# Minibinder design against the McjB C-terminal domain-containing protein

The target was the microcin J25-processing protein McjB C-terminal domain-containing protein from Actinomycetes.

Target sequence: MTVPAEVPVRGRELPRAVADYLRIGRAFRAGGLAAALPLLPPVDPRRPRRALRDEATAFCARAAAWQIQGLARTVAGAHLCLHESLGVCAALRGLGFDAEVVIGYPVIEHSDGSEELHAWPALGDLPLVGRGGERPLGYVELLRYPQEG

Starting binder (66 residues): MKKEISEFERLYYKKRALKAEKKLKKFLEEVLNKDLTEEEIQEEAKDYKEFFEDLREYGKVLRKNQ

Here is the predicted structure of the unmutated complex.
């Protein structure tokens, strides 16, 4: 698979991406989703090829999402799925990806009693990380952010 | 070679899942507009466990038809 050179995320872009993650995470803890959603940044227009919703772009977004989530967990600890999905989504949008937060439920079992809601960042219909990305057979989508408006 | 479920069974679980989906969307819209931590949101979601289970049961039906 060949992707344009501007689509993969470079290591030098990760500190800002992690900062975007942390900023929306603090807003979420302080004021809930109502405080966090206005802080989702607009998709950064400087890398227009990153705004595509195709499989090649999703591959690069997934790689970046894994790196951002790992770094954020190292710096600030692990959080529940909605918190982390907001953070990854904010970071990816600041990098130019047209990412959204999906709230839903995977069609395969579980619930360990700590997370009844399931959330994951997605590029259109392509889940990036979390339960949506681990379940290629599908999920039930309940809500998506940002909402059209 | 009884690998297929009845059409009645599939429709039954589908109808339950659709009702659960509507109930959960209303719950999410109400709770996610509150000033709650994710931990508090997840605690309130426990009262809706049966609706999440209805979604999972339909997922099992879909896998049987795969």
């Amino acid at each position: 698979m060949t992707v344009p050179a501007e689509v993969p995320v470079r290591g030098r872009e990760l500190p800002r991406a992690v900062a975007d993650y942390l900023r929306i995470g603090r807003a979420f803890r302080a004021g809930g989703l109502a405080a966090a959603l206005p802080l989702l940044p607009p998709v950064d227009p400087r890398r227009p090829r990153r705004a595509l919703r195709d499989e090649a772009t999703a591959f690069c977004a997934r790689a970046a999402a894994w790196q951002i989530q790992g770094l954020a967990r190292t710096v600030a600890g692990a959080h529940l799925c909605l918190h982390e999905s907001l953070g990854v989504c904010a970071a990816l949008r600041g990098l130019g990806f047209d990412a959204e937060v999906v709230i839903g439920y995977p069609v395969i079992e579980h619930s360990d009693g700590s997370e009844e809601l399931h959330a994951w960042p997605a590029l259109g219909d392509l889940p990036l990380v979390g339960r949506g990305g681990e379940r290629p057979l599908g999920y039930v989508e309940l809500l998506r952010y940002p909402q059209e408006g | 070679m009884k690998k297929e479920i009845s059409e009645f069974e599939r429709l039954y679980y589908k109808k339950r899942a659709l009702k659960a989906e509507k109930k959960l969307k209303k719950f999410l819209e109400e709770v996610l507009n509150k000033d709650l931590t994710e931990e508090e949101i997840q605690e309130e979601a426990k009262d809706y466990k049966e609706f999440f289970e209805d979604l999972r049961e339909y997922g099992k039906v879909l896998r049987k038809n795969q």

Nothing here was measured: every structure and every effect on binding is a prediction.

## 1. Q42N

With Q42N, predicted binding went down. Gln42, in the binder's second helix, had rested against the target's Glu115 and Leu117 and hydrogen-bonded to the backbone of Glu116 and Leu117. The mutant could not be placed reliably. Asparagine keeps the amide but is one carbon shorter, so it may have lacked the reach. The starting design remained the template, the best so far.

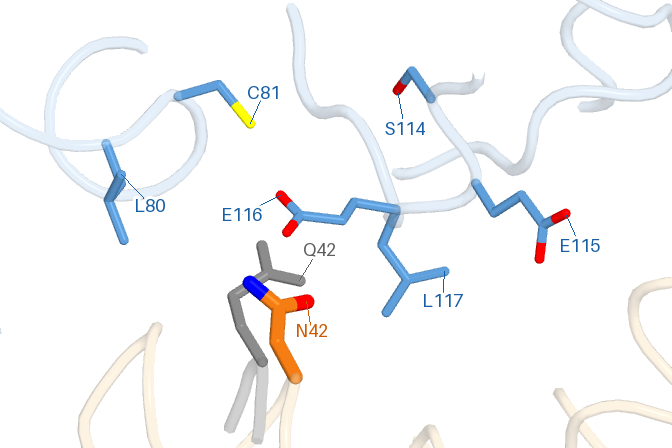
Q42N near target Glu115, Glu116 and Leu117, with the old side chain gray, the new one orange and target residues blue. These views use one predicted model apiece and draw its polar contacts as dashes; a bond that most other predictions lack is treated as absent in the text.

## 2. E29L, L55M

Predicted affinity fell for the E29L, L55M mutant. Glu29 in the binder's first helix had only grazed target Leu143, while Leu55 in the second lay against target Tyr105. Flexible methionine may have supported that ring less well, but with two swaps and no trustworthy pose, the cause stayed open.

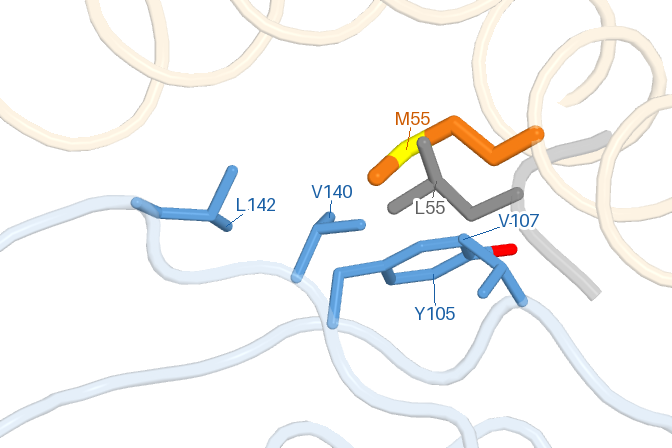
L55M beside target Tyr105 and Val107.

## 3. L28Y, E39D, R56A

Together, L28Y, E39D and R56A diminished modelled binding. Binder Leu28 had filled a hydrophobic patch formed by the target's Ile103, Leu117, Leu142 and Leu143. Binder Glu39 had met target Leu80, and Arg56 had met Tyr105 and Glu109. No dependable complex emerged. Tyrosine may have crowded the patch, though shortening the other two side chains could also have mattered.

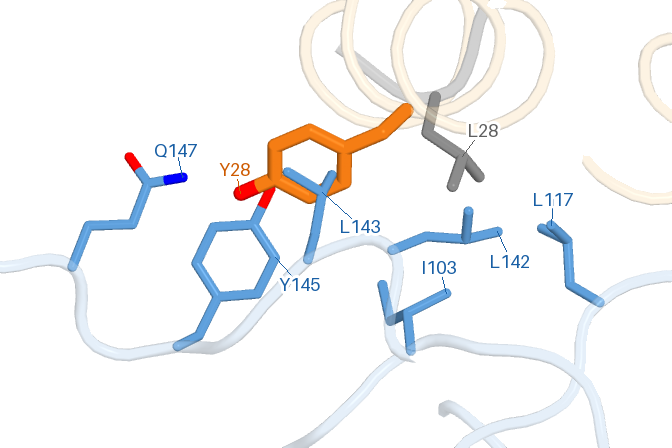
L28Y, laid onto the earlier design's pose, among target Ile103, Leu117, Leu142 and Leu143.

## 4. E21L, D35G, K46E

Given E21L, D35G and K46E, the mutant was expected to fall short of the template. Binder Glu21 had touched target Leu142, Asp35 in the loop between the helices had touched target Gly31, and Lys46 had brushed target Glu116. The new placement was uncertain. K46E could have brought like charges together, but that swap was not tested alone.

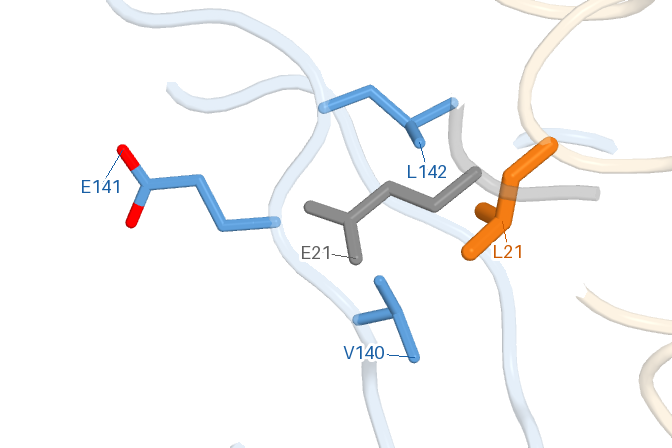
E21L next to target Val140, Glu141 and Leu142.

## 5. D35G

Taken alone, D35G was predicted to bind about as tightly as the template. Without its side chain, this loop residue only skimmed the target's Gly31 and Gly32. Binder Lys49 gained a salt bridge to target Glu116, and Arg56 reached Val107 and hydrogen-bonded to the Pro106 backbone. Meanwhile, binder Gln42 lost its packing against Leu117, and Ala45 left Glu116. The aspartate appeared dispensable, but the template was unchanged.

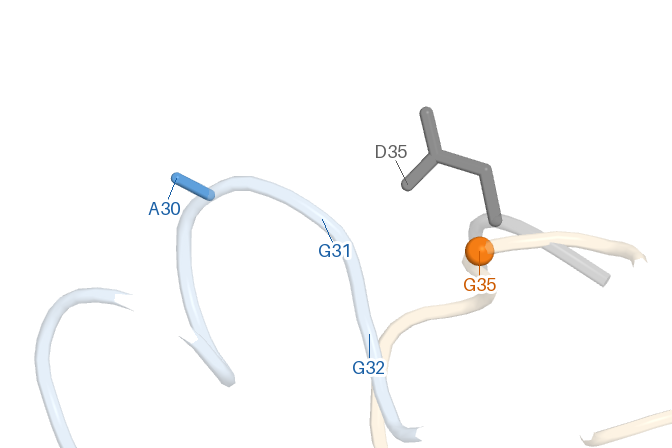
D35G near target Ala30, Gly31 and Gly32.

## 6. Q42R, R56Q

On the computed evidence, Q42R with R56Q was a loss for binding. The swaps replaced the binder glutamine that bonded to the target backbone at Glu116 and Leu117, and removed a positive charge beside target Glu109. Arginine might seem suited to this acidic area, yet no convincing pose was found. Either its bulk at 42 or its absence at 56 could have been responsible.

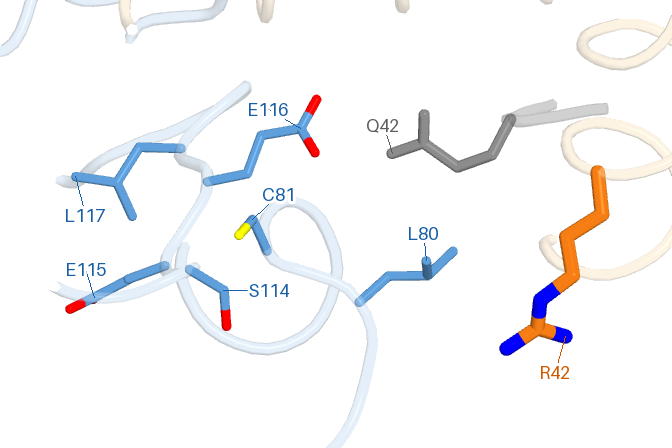
Q42R beside target Glu115, Glu116 and Leu117.

## 7. E38Y, Q42F, A45K

With E38Y, Q42F and A45K, predicted binding dropped. Binder Glu38 had nestled among the target's Phe28, Leu80 and Leu82 and hydrogen-bonded to the backbone of Cys81, Leu82 and His83, at the start of a helix. Exposed NH groups at such sites suit a carboxylate. The mutant, which could not be positioned with confidence, gave up that group and the Gln42 amide, and enlarged Ala45 next to target Glu116. Any of these could have hurt.

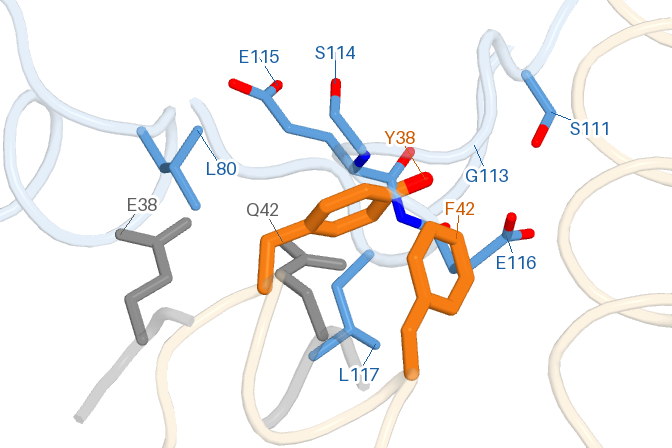
E38Y and Q42F, laid onto the earlier design's pose, with target Leu80, Glu115, Glu116 and Leu117.

## 8. D35G, F52L, G59A

Predicted affinity rose for the D35G, F52L, G59A mutant. In the binder's second helix, Phe52 had spanned the target's Tyr105, Glu116 and Leu117, whereas Leu52 kept only Tyr105. Ala59 settled against target Val107, which glycine had hardly reached, and alanine also generally stabilizes helices.

As with D35G alone, Gly35 made only faint contact, binder Arg56 engaged target Pro106 and Val107, and Ala45 left Glu116. Binder Leu28 also lost target Ile103. Since D35G had been neutral, the gain probably involved F52L, G59A or both. This mutant became the template.

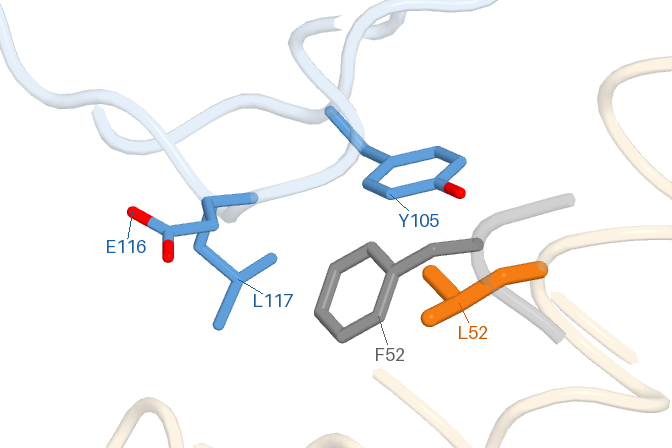
F52L facing target Tyr105, Glu116 and Leu117.

## 9. L32S, R56K

L32S and R56K together greatly enhanced modelled binding. Leu32, at the end of the binder's first helix, had leaned on target Leu33. Ser32 instead lay against target Tyr145, hydrogen-bonded to it, and formed a backbone-to-backbone bond with Ala34. Binder Lys34 likewise paired its backbone with target Leu33 and Ala34, suggesting that the smaller serine let the chains draw closer.

Binder Lys56 gave up arginine's bond to target Pro106 but kept Val107, lay along Tyr105, and formed salt bridges with Glu109 and Glu115. Binder Leu28 regained target Ile103. The swaps could not be credited separately, and both entered the template.

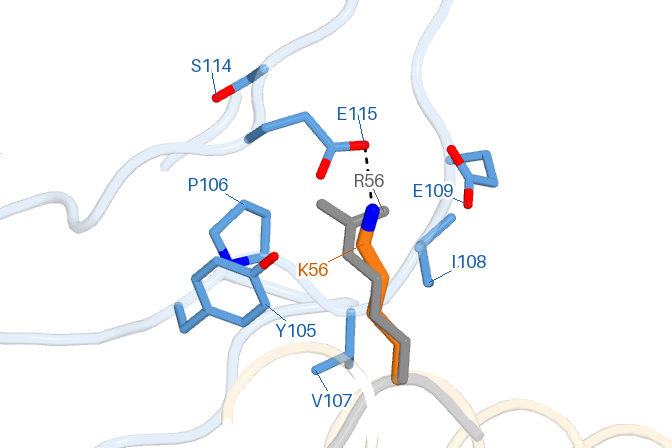
R56K among target Tyr105, Val107, Glu109 and Glu115.

## 10. E29A

Given E29A, the mutant was expected to roughly equal the template. Binder Glu29 now rested on target Leu143, which alanine scarcely reached, and binder Gln42 lost its packing against target Leu117. The long acidic side chain at 29 apparently contributed little. The swap was not kept.

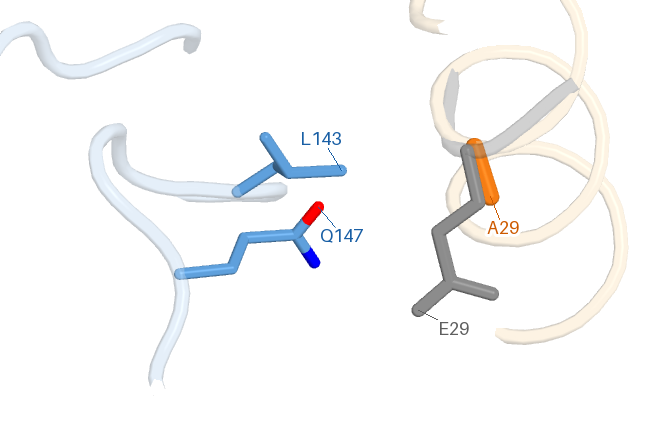
E29A near target Leu143 and Gln147.

## 11. V31F

Taken alone, V31F was predicted to bind far less tightly than the template. Val31, late in the binder's first helix, had made only glancing contact with target Leu33, and the mutant had no reliable pose. The ring may have obstructed the neighboring backbone pairing or disturbed the binder's own packing. A light contact evidently did not guarantee spare room.

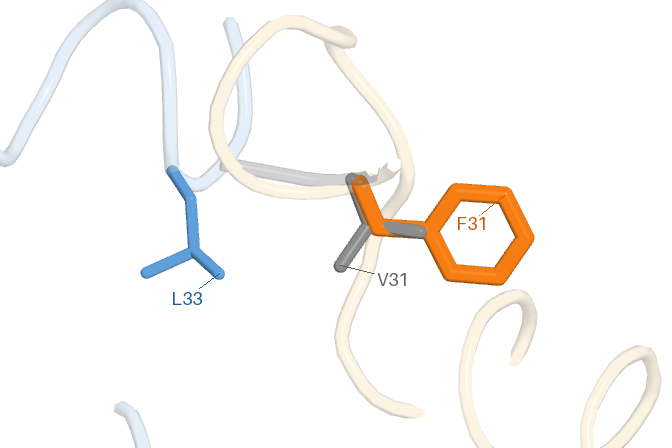
V31F next to target Leu33.

## 12. L24M, K34H

By prediction, L24M with K34H was a large loss for binding. Binder Met24 still met target Leu142, as leucine had. In the binder's loop, His34 kept the backbone bond to target Ala34 but lost the one to Leu33. The pose shifted, Ser32 lost its hydrogen bond to target Tyr145, and Lys56 came off target Tyr105. Weaker backbone pairing was a plausible cause, though neither swap was isolated.

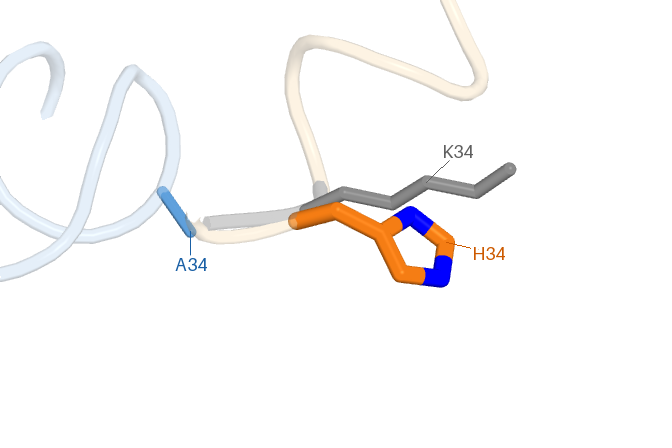
K34H beside target Ala34.

## 13. L24F, L28T, E38D

With L24F, L28T and E38D, predicted binding fell sharply. Binder Leu24 and Leu28 had covered the target strand around Leu142, with the Leu28 backbone also bonded to Tyr145. Phenylalanine added bulk there, while threonine removed hydrophobic surface. Asp38 kept its charge but may have been too short for the target backbone at Cys81 to His83. With no credible pose, these effects could not be separated.

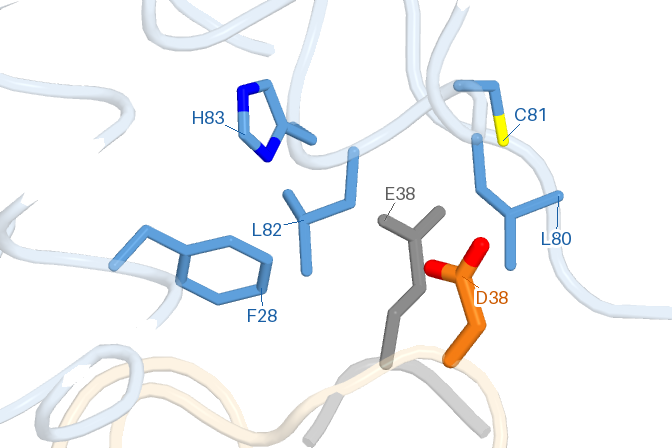
E38D, laid onto the earlier design's pose, near target Phe28, Leu80, Cys81, Leu82 and His83.

## 14. Q42M

Predicted affinity for the Q42M mutant stayed about the same. Binder Gln42 had contacted target Glu116 and Leu117 and bonded to the Leu117 backbone, whereas methionine merely brushed Leu80 and Glu116. Binder Ser32 gained contact with target Leu33 but lost its bond to Tyr145, Lys56 traded Tyr105 for Pro106, and Ala45 left Leu117.

The amide was therefore not essential in this template. Methionine resembles glutamine in size, so fit may explain why it was tolerated when the earlier asparagine, arginine and phenylalanine mutants fared worse. Gln42 was retained.

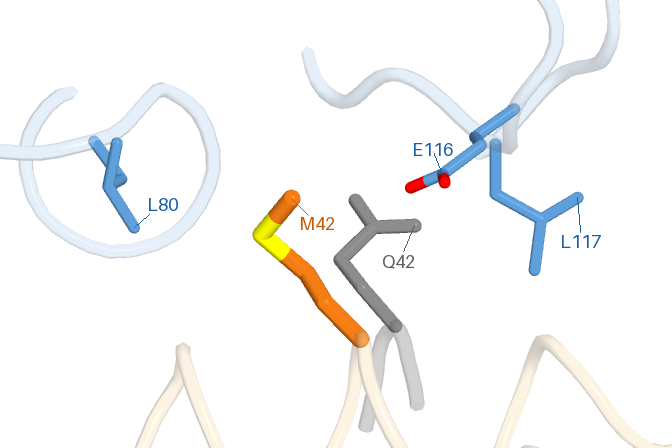
Q42M near target Leu80, Glu116 and Leu117.

## 15. E29Q, S32K, L52F

The combination of E29Q, S32K and L52F severely diminished modelled binding and left the pose unresolved. Binder Glu29 had touched target Leu143, and Leu52 had touched Tyr105. Ser32 had fitted closely against the target's Ala34 and Tyr145, where a long lysine may not have found room. Position 29 had tolerated alanine, so suspicion fell more on S32K or the restored Phe52, without proof for either.

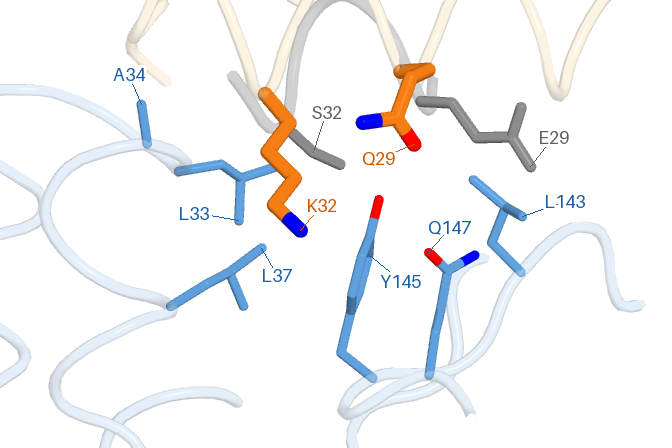
S32K and E29Q near target Leu33, Ala34, Leu143 and Tyr145.

## 16. E21K

Given E21K, the mutant was expected to surpass the template. Residue 21, in the binder's first helix, lay against target Val140 both before and after, so the contacts did not explain the gain. A positive charge may have better suited the nearby target Glu141, although no salt bridge appeared. The swap joined the template.

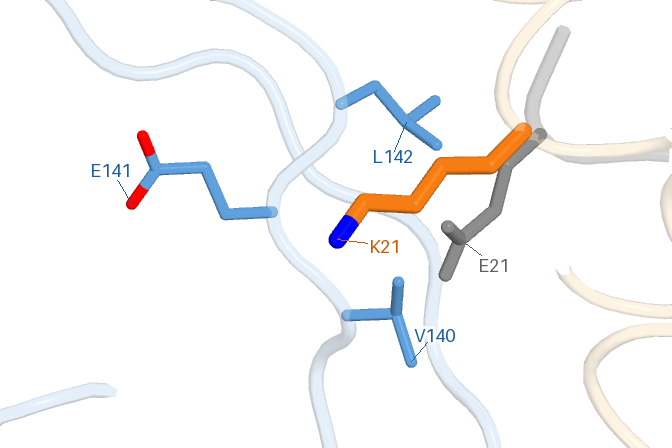
E21K beside target Val140, Glu141 and Leu142.

## 17. L24Y, E38A, L55Q

The L24Y, E38A, L55Q mutant was predicted to bind much less tightly than the template, and could not be docked convincingly. Alanine removed the binder carboxylate that had engaged the target backbone at Cys81 to His83. The other swaps put polar groups where binder leucines had met target Leu142 and Tyr105. Each could have contributed.

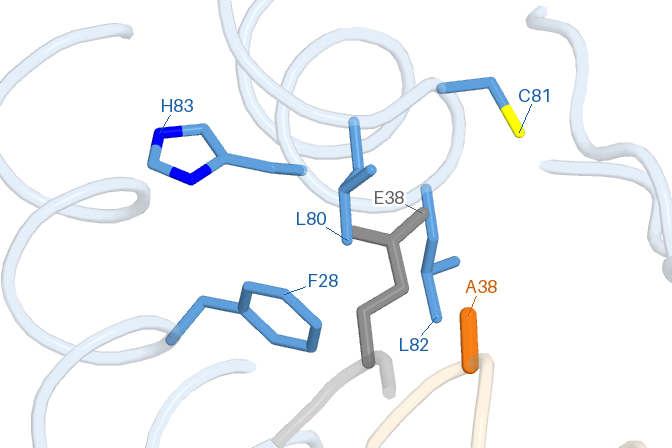
E38A facing target Phe28, Leu80, Cys81, Leu82 and His83.

## 18. K25R

In the model, K25R made little difference to binding. Lys25, in the binder's first helix, had rested on target Leu143, while arginine lightly touched Leu142, Leu143 and Gln147. The charge was preserved and no new polar bond formed, which fitted the neutral result. Lys25 stayed.

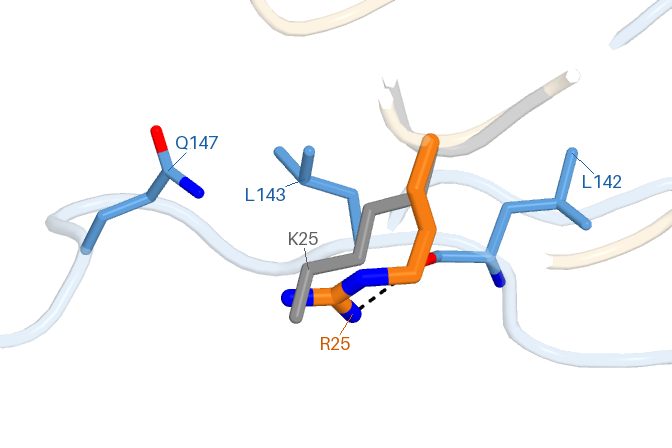
K25R near target Leu142, Leu143 and Gln147.

## The final design

The best design was the template from mutant 16, carrying E21K, L32S, D35G, F52L, R56K and G59A. It was predicted to bind far better than the starting design, with a confidently modelled interface.

Final sequence: MKKEISEFERLYYKKRALKAKKKLKKFLEEVSNKGLTEEEIQEEAKDYKEFLEDLKEYAKVLRKNQ

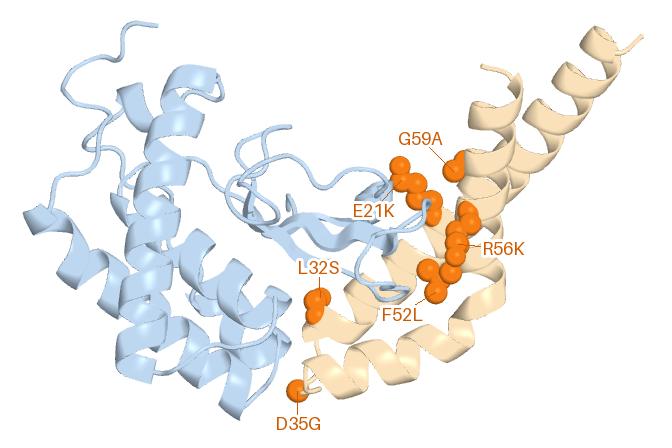
The whole final complex, with the target pale blue, the binder pale orange and side chains that differ from the start as orange spheres.

## What the predictions favored

On the binder's first helix, the predictions favored leucines at 24 and 28 against the target's hydrophobic strand surface of Ile103, Leu142 and Leu143, with lysine rather than glutamate at 21. Valine at 31, a small serine at 32 and lysine at 34 accompanied backbone pairing with target Leu33 and Ala34.

On the second helix, they favored a full-length glutamate at 38 for the target backbone at Cys81 to His83, and glutamine or the similarly sized methionine at 42. Leu52, Leu55 and Ala59 supplied modest hydrophobic side chains for target Tyr105 and Val107. Lys56 lay across those same residues and paired with target Glu115.

Positions 25, 29 and 35 each tolerated a single swap. The clearest things to avoid were an aromatic ring at 31 and, at least in the starting design, a shorter amide at 42. Every mutant that replaced binder Leu24, Leu28, Glu38 or Leu55 also had weaker predicted binding, though always with other swaps present, so the case for keeping each of them was less direct.